Substitutions in a minibinder against a DUF4440 domain-containing protein

The target, a DUF4440 domain-containing protein from Bursaphelenchus: MGFSTEEVEKLLQIVEKRQDHGFENKDLDEIASTYAENAVLIHKDNSVVRGNKAIADSFAAFFGVKFEVEKNAAYDINKGEYLMRKGRFRLPGKEWFNFMQLHEKQLNGEYLIIHDEFEFKQ

The starting design, a 71-residue minibinder: QPFAAFDSEEEYEEFKRIVEQYLLDLIRFLRENRDIDDAKEYNRLLEEFKQRYADDFKFDENDVFVFVPLQ

In silico complex, binder last:
Amino acid sequence: MGFSTEEVEKLLQIVEKRQDHGFENKDLDEIASTYAENAVLIHKDNSVVRGNKAIADSFAAFFGVKFEVEKNAAYDINKGEYLMRKGRFRLPGKEWFNFMQLHEKQLNGEYLIIHDEFEFKQ
Amino acid sequence: QPFAAFDSEEEYEEFKRIVEQYLLDLIRFLRENRDIDDAKEYNRLLEEFKQRYADDFKFDENDVFVFVPLQ
Repeated sequence: MGFSTEEVEKLLQIVEKRQDHGFENKDLDEIASTYAENAVLIHKDNSVVRGNKAIADSFAAFFGVKFEVEKNAAYDINKGEYLMRKGRFRLPGKEWFNFMQLHEKQLNGEYLIIHDEFEFKQ
Repeated sequence: QPFAAFDSEEEYEEFKRIVEQYLLDLIRFLRENRDIDDAKEYNRLLEEFKQRYADDFKFDENDVFVFVPLQ
């Protein structure tokens, strides 16, 4: 039992706001900076993308798309070594899809995504 | 929320310990299976992993959300 829910939420919001800012500005480098260099992105039953730059590149097709996002929970794992975000997203008026992002504490104390996993069906 | 349904502090603490163990085991699973490039094979292995905890997480229709309150 490391961090309180409130502490976990505050820590995750730092990296999540940077990623949101990257999407708002179509800034692939800023988006990539929220992922660890060797991160993995899994689109359930569809694809696996490896590496922060490749992951960011894969999101370029969604620039300008207005997803609704709910951040449903966050967990501290192993006394702050990892933080896990669970949530869901949708196109307005459409069905919700689940995502999970596992963050690892870096040597400088920053948290970056090492594993990102989501559902999506068109 | 599943945690609010406990009859005692002891039951709540036991559930918390089980959740903590699941999360640690999940991280190990993720690290052990990072090299899988086939997303369907990955999901099959993930479902096998989750099946090991099927009796512990019966409160939610999706065990990915068992530890996450819907908001």

The site lay mostly on the target's β-strands. The binder's first helix rested on a largely hydrophobic patch formed by target Tyr75, Ile77, Tyr82, Met84 and Leu102. The following loop ran past target Arg50, and the second helix met target residues 44 to 47, setting binder Tyr42 against target Ile42, His115 and Glu117. All structures and outcomes here were computed, not measured. Below, residues belong to the binder unless marked as the target's.

1. The first round made F65H in the second strand, where Phe65 grazed target Asn72, Lys86, Gly87 and Asn98. The substitution seemed to leave predicted affinity intact. His65 found no lasting contact, and Asn43 lost its hydrogen bond to target Asp45. The phenyl ring had probably contributed little. The starting design was kept.

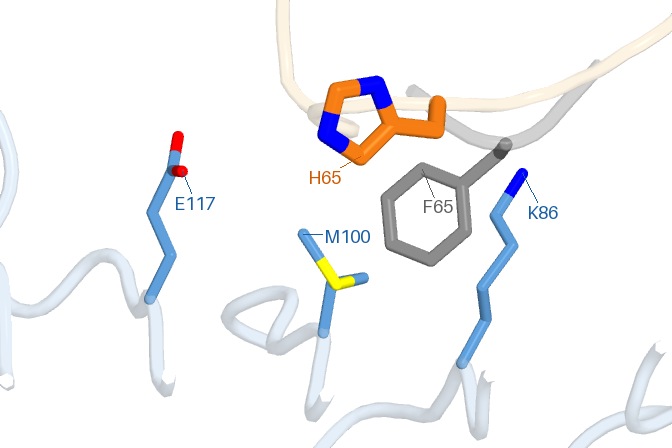
F65H near target Lys86, Met100 and Glu117, with the old binder laid onto the new pose (old side chain gray, new one orange, target residues blue). Each close-up shows one of several predicted models, with close polar atoms joined by dashes; the description keeps to bonds found in a majority of the models.

2. L30I changed a first-helix leucine that lay against target His115. The computed result was a gain in binding over the starting design, and this became the best design so far. Ile30 touched the same histidine, so the contacts did not explain the gain, though the β-branched shape may have fitted better.

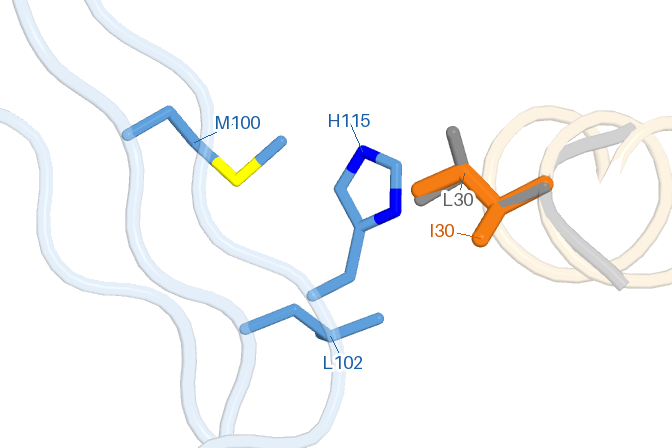
L30I beside target Met100, Leu102 and His115.

3. I30W and D63P came together. Ile30 had rested on target His115, while Asp63, in the second strand, touched target Asn98 and held target Lys86 by a backbone hydrogen bond and a salt bridge. Predicted binding went down sharply, and the pair was discarded. Trp30 reached target Met84, Met100 and Leu102 and hydrogen-bonded to target His115, but the binder shifted and Tyr42 lost that histidine. Pro63, lacking both a charge and an amide hydrogen, let go of target Lys86. Either change could have been responsible.

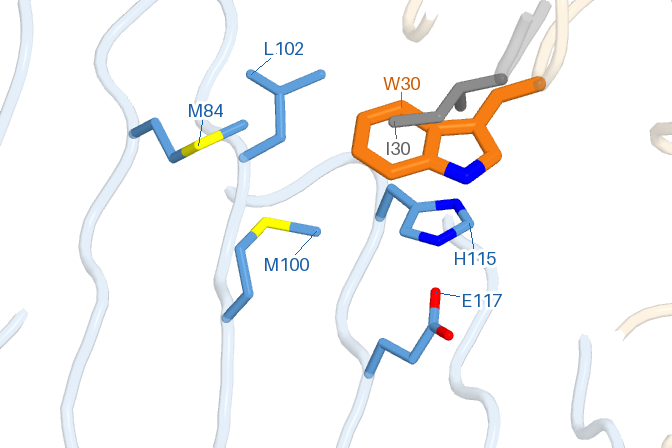
I30W among target Met84, Met100, Leu102, His115 and Glu117.

4. R34W was paired with A39W. Arg34, in the loop, hydrogen-bonded to the backbone of target Asn38 and Ile114 and, through its own backbone, to target Arg50. Ala39, in the second helix, sat against target Asp45, Asn46 and Ser47. The variant was predicted to bind far worse and was dropped. It could not be placed reliably on the target. Crowding at position 39 was plausible, though not separable from the change at 34.

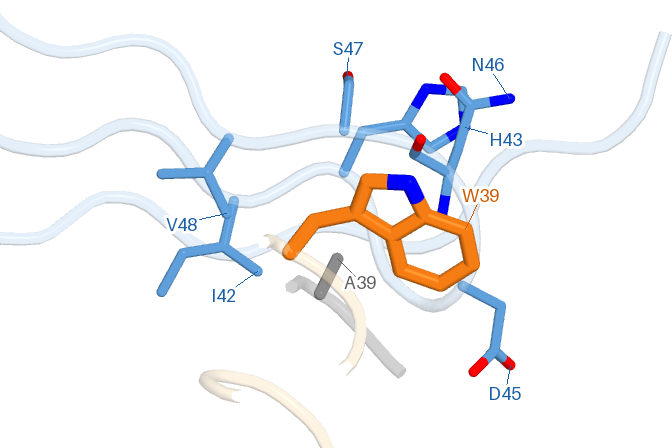
A39W with target Ile42, His43 and Asp45 to Val48.

5. A39V and K40E altered that same alanine and its neighbor Lys40, which leaned on target Asp45. The modelled consequence was preserved binding, and neither was carried forward. Val39 lay against target Lys44, Asn46 and Ser47, Glu40 had no stable partner, and Asn43 moved its hydrogen bond from target Asp45 to the backbone of target Lys44. This corner apparently absorbed a modest increase in size.

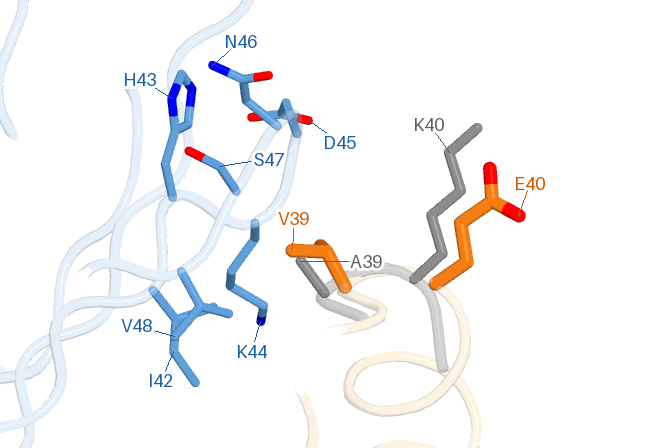
A39V and K40E alongside target Ile42 to Val48.

6. This round combined E20Q and F65P. Glu20, in the first helix, had no persistent contact, while Phe65 in the current design lay on target Tyr75. With both introduced, predicted affinity rose, and the variant became the best design so far. Gln20 hydrogen-bonded to the backbone of target Asp76. Pro65 only brushed the target, but Val64 now met target Lys86 and Leu24 met target Ile77, while some packing by Asn43 and Asn62 was lost. An amide can donate a hydrogen bond where a carboxylate cannot, and proline may have stiffened its segment, but neither could be credited alone.

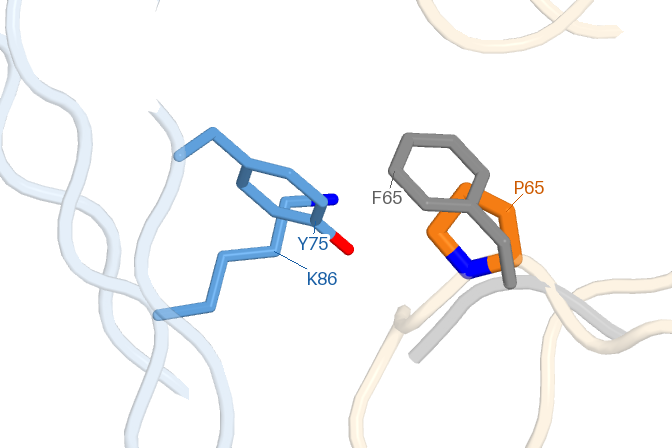
F65P near target Tyr75 and Lys86.

7. R31K and R34A replaced two arginines. Arg31, in the first helix, hydrogen-bonded to target Tyr82 and paired with target Glu104, and Arg34 reached the backbone of target Asn38 and Ile114. Computed affinity appeared unchanged, and the pair was not adopted. Lys31 kept the bond to the tyrosine without the salt bridge, and Ala34 kept only the main-chain bond to target Arg50. Neither guanidinium group seemed essential.

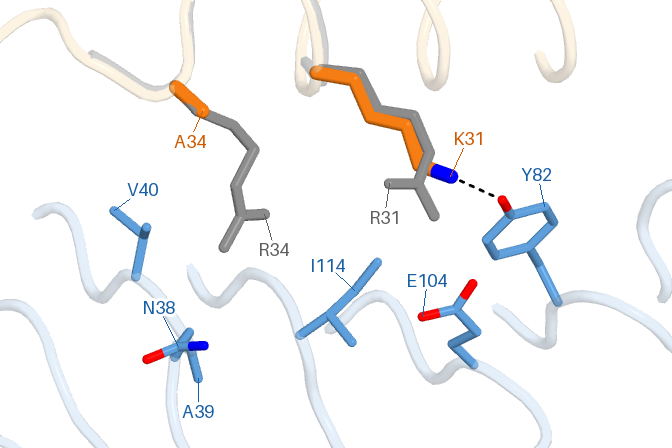
R34A and R31K with target Asn38, Tyr82, Glu104 and Ile114.

8. A5D changed a loop residue with no regular target contact, and I27V shortened a first-helix side chain lying on target Ile77, Tyr82 and Leu102. Predicted binding was on a par with the best design so far, which stayed. Asp5 remained unengaged, Val27 kept the same partners, and Ile30 now reached target Leu102, perhaps compensating for the missing methyl group.

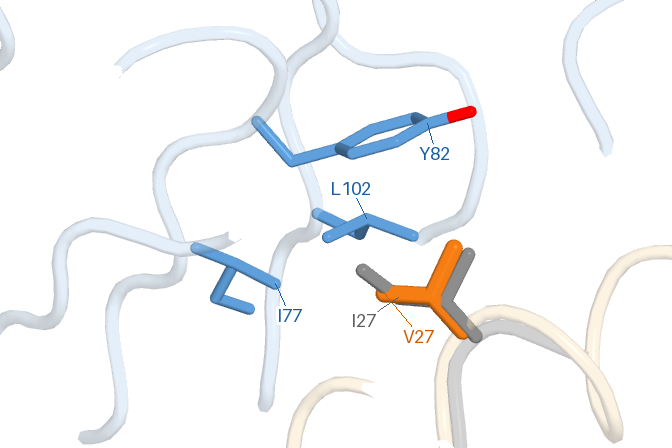
I27V against target Ile77, Tyr82 and Leu102.

9. R31K was then made alone, at the arginine linking target Tyr82 and Glu104. Modelled binding stayed flat, so Arg31 remained. The lysine lay against target Tyr82 and hydrogen-bonded to it, again without the salt bridge. That ion pair probably added little, as is common where water competes for the charges.

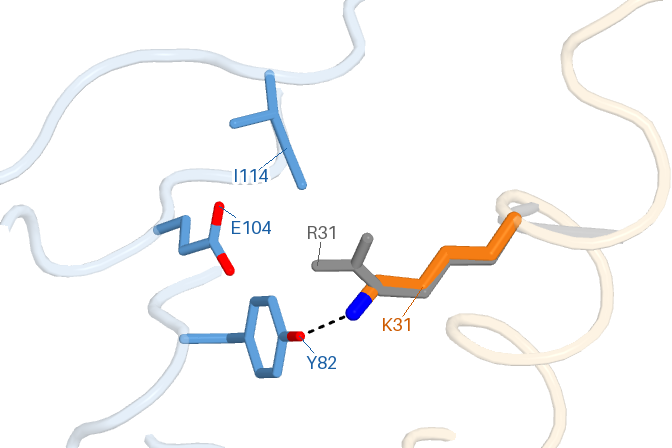
R31K near target Tyr82, Glu104 and Ile114.

10. L24K accompanied R31K, replacing a first-helix leucine that touched target Ile77 and Asn78 along with the same arginine. The variant was expected to bind about equally well and was not retained. Lys24 only skimmed the leucine's partners, Lys31 behaved as before, and Glu61 gained a salt bridge to target Arg88. Either the leucine's packing was minor or the new bridge offset its loss.

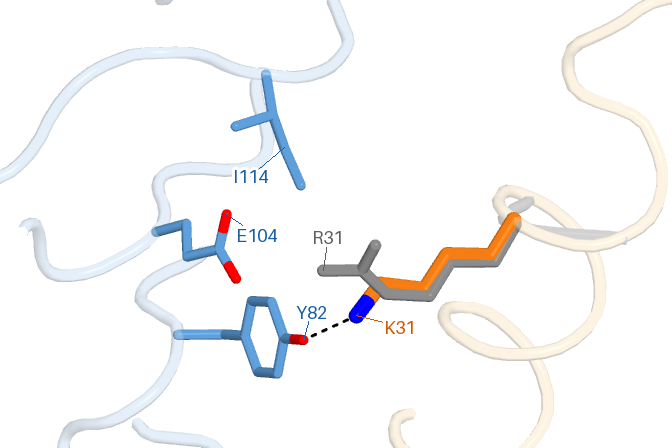
R31K with target Tyr82, Glu104 and Ile114.

11. D35G removed the side chain of a loop aspartate in glancing contact with target Arg50. The predicted consequence was unchanged binding, and Asp35 stayed. Gly35 touched the arginine just as lightly, suggesting that the aspartate's charge had done little despite the positive charge nearby.

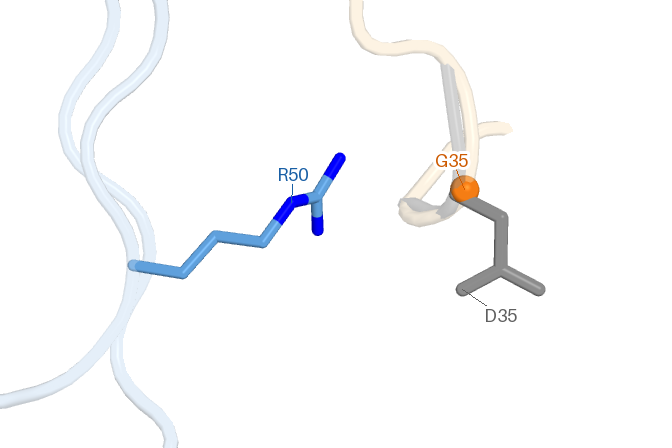
D35G beside target Arg50.

12. E61K and V64I were made together. Glu61, in the loop before the second strand, hydrogen-bonded through its backbone to target Asn98, and Val64 rested on target Ala73 and Lys86. Predicted affinity fell steeply, and both were rejected. Neither new residue held on to the target, and distant contacts went too, including Gln20 with target Asp76 and Leu23 with target Met84. Target Lys86 and Arg88 may have repelled the lysine, although the bulkier isoleucine could also have unseated the strand.

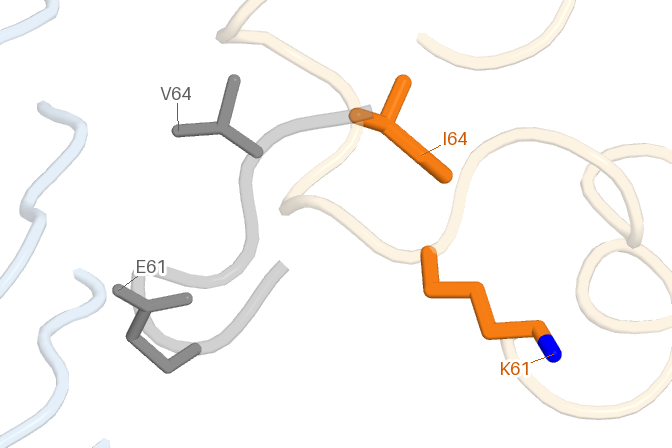
V64I and E61K, with the old binder laid onto the new pose.

13. I27V returned by itself, at the isoleucine covering target Ile77, Tyr82 and Leu102. It seemed to leave modelled affinity where it was, and Ile27 was kept. Val27 held the same patch, Ile30 again reached target Leu102, and the Asp35 backbone gained a bond to target Arg50. The patch apparently accepted either branched side chain.

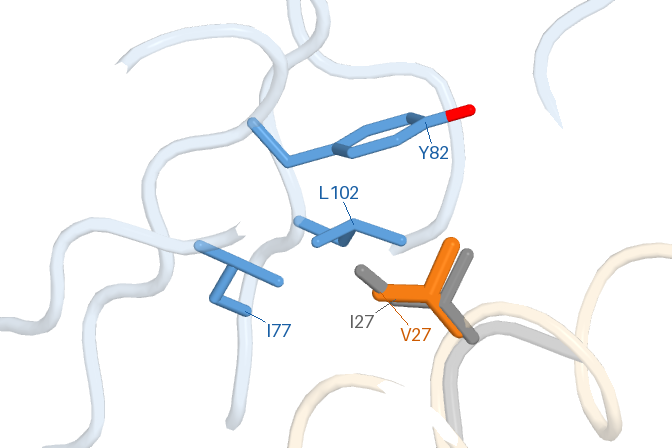
I27V with target Ile77, Tyr82 and Leu102.

14. N62K replaced a loop asparagine that touched target Asn72 and hydrogen-bonded to target Arg88. The result was a loss of predicted binding relative to the best design so far, so Asn62 stayed. Lys62 found no settled partner. Glu61 gained a salt bridge to target Lys86, but the backbone bonds from Glu61 to target Asn98 and Asp63 to target Lys86 disappeared, as did the Gln20 bond. A positive charge beside target Arg88 probably displaced the segment.

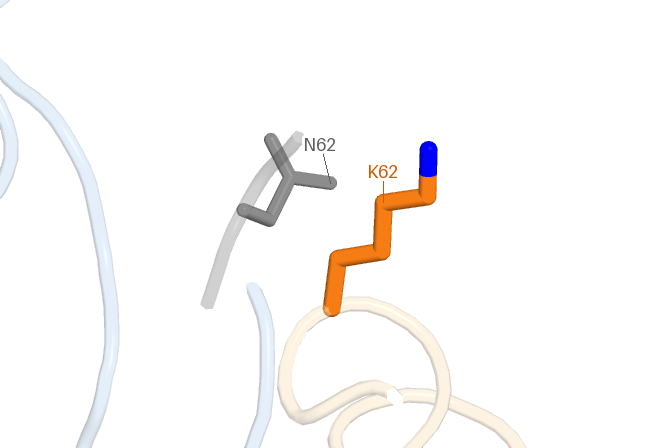
N62K, with the old binder superposed on the new pose.

15. D63A truncated the aspartate that held target Lys86 through both backbone and carboxylate. Computed binding went down a long way, and the substitution was discarded. Ala63 made no lasting contact, Glu61 lost its bond to target Asn98, and Asn62 lost target Asn72 and Arg88. Since alanine can still form backbone bonds, the aspartate side chain had likely anchored the whole stretch.

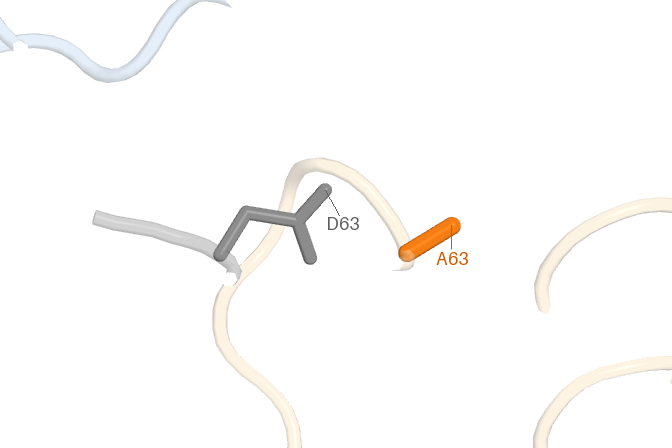
D63A, with the old binder overlaid on the new pose.

16. A39Y and E61I changed the alanine against target Asp45, Asn46 and Ser47 and the glutamate whose backbone bonded to target Asn98. The variant was predicted to bind far worse and was set aside. No trustworthy pose emerged, so contacts offered no explanation. As in round 4, a large ring at 39 may not have fitted where valine had, but the change at 61 could also have mattered.

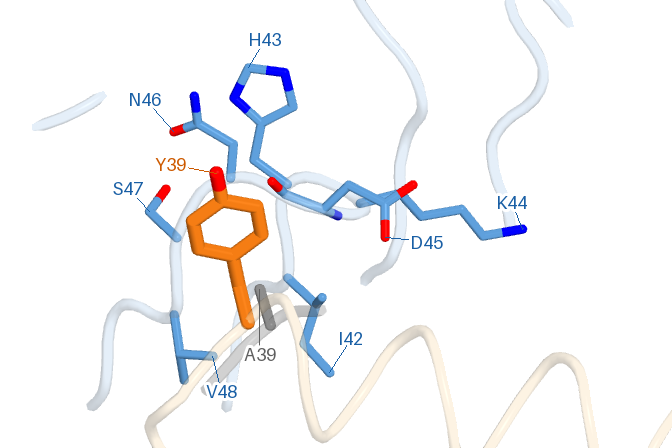
A39Y near target Ile42 to Val48, with the variant laid onto the earlier design's pose.

17. I36N was combined with E61K. Both original loop residues made main-chain hydrogen bonds, Ile36 to target Arg50 and Glu61 to target Asn98. With these introduced, predicted affinity dropped heavily, and neither was kept. The binder's position was too uncertain to assign contacts. Sharing E61K with round 12 made the charge reversal a suspect, though it was never tested alone.

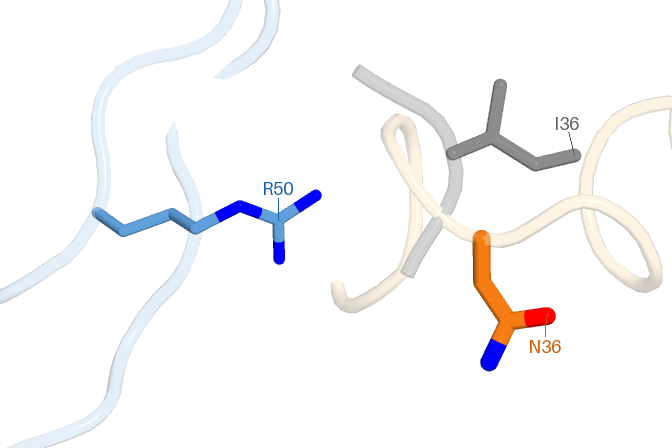
I36N near target Arg50, with the variant laid onto the earlier design's pose.

The best design overall came from round 6. It carried E20Q, L30I and F65P, had a confidently modelled interface, and was predicted to bind far better than the start.

Its sequence: QPFAAFDSEEEYEEFKRIVQQYLLDLIRFIRENRDIDDAKEYNRLLEEFKQRYADDFKFDENDVPVFVPLQ

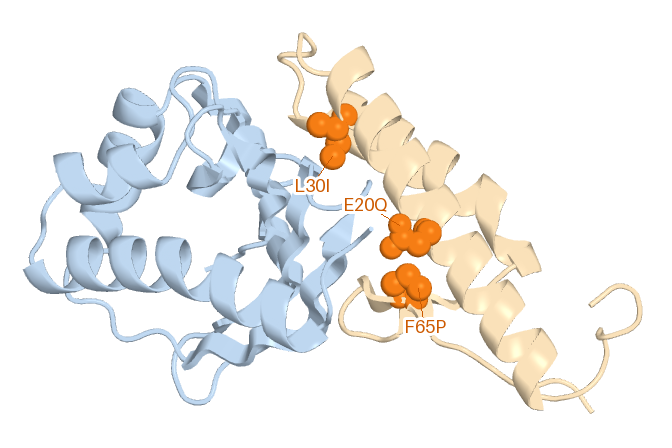
The final complex, with the target pale blue, the binder pale orange and side chains that differ from the start as orange spheres.

The predictions favored aliphatic side chains along the first helix, with Leu23, Leu26 and Ile27 covering the target's hydrophobic patch. Valine served equally at 27, and isoleucine outdid leucine at 30, against target His115. Gln20 and Pro65 were favored as a pair. The loop met target Arg50 through backbone bonds at 34 and 36 and a salt bridge from Asp37, while Tyr42 hydrogen-bonded to target His115 and Glu117. Positions 23, 26, 37 and 42 were never varied, so their roles rested on contacts alone. Positions 24, 31, 34, 35 and 40 each tolerated a change.

The most clearly sensitive stretch was 61 to 64, facing target Lys86, Arg88 and Asn98, where the predictions favored an acidic Asp63, a neutral polar Asn62 and intact backbone hydrogen bonds. They argued against removing that acid or placing lysine in this stretch and, less certainly because those substitutions came in pairs, against large aromatic residues at 30 and 39.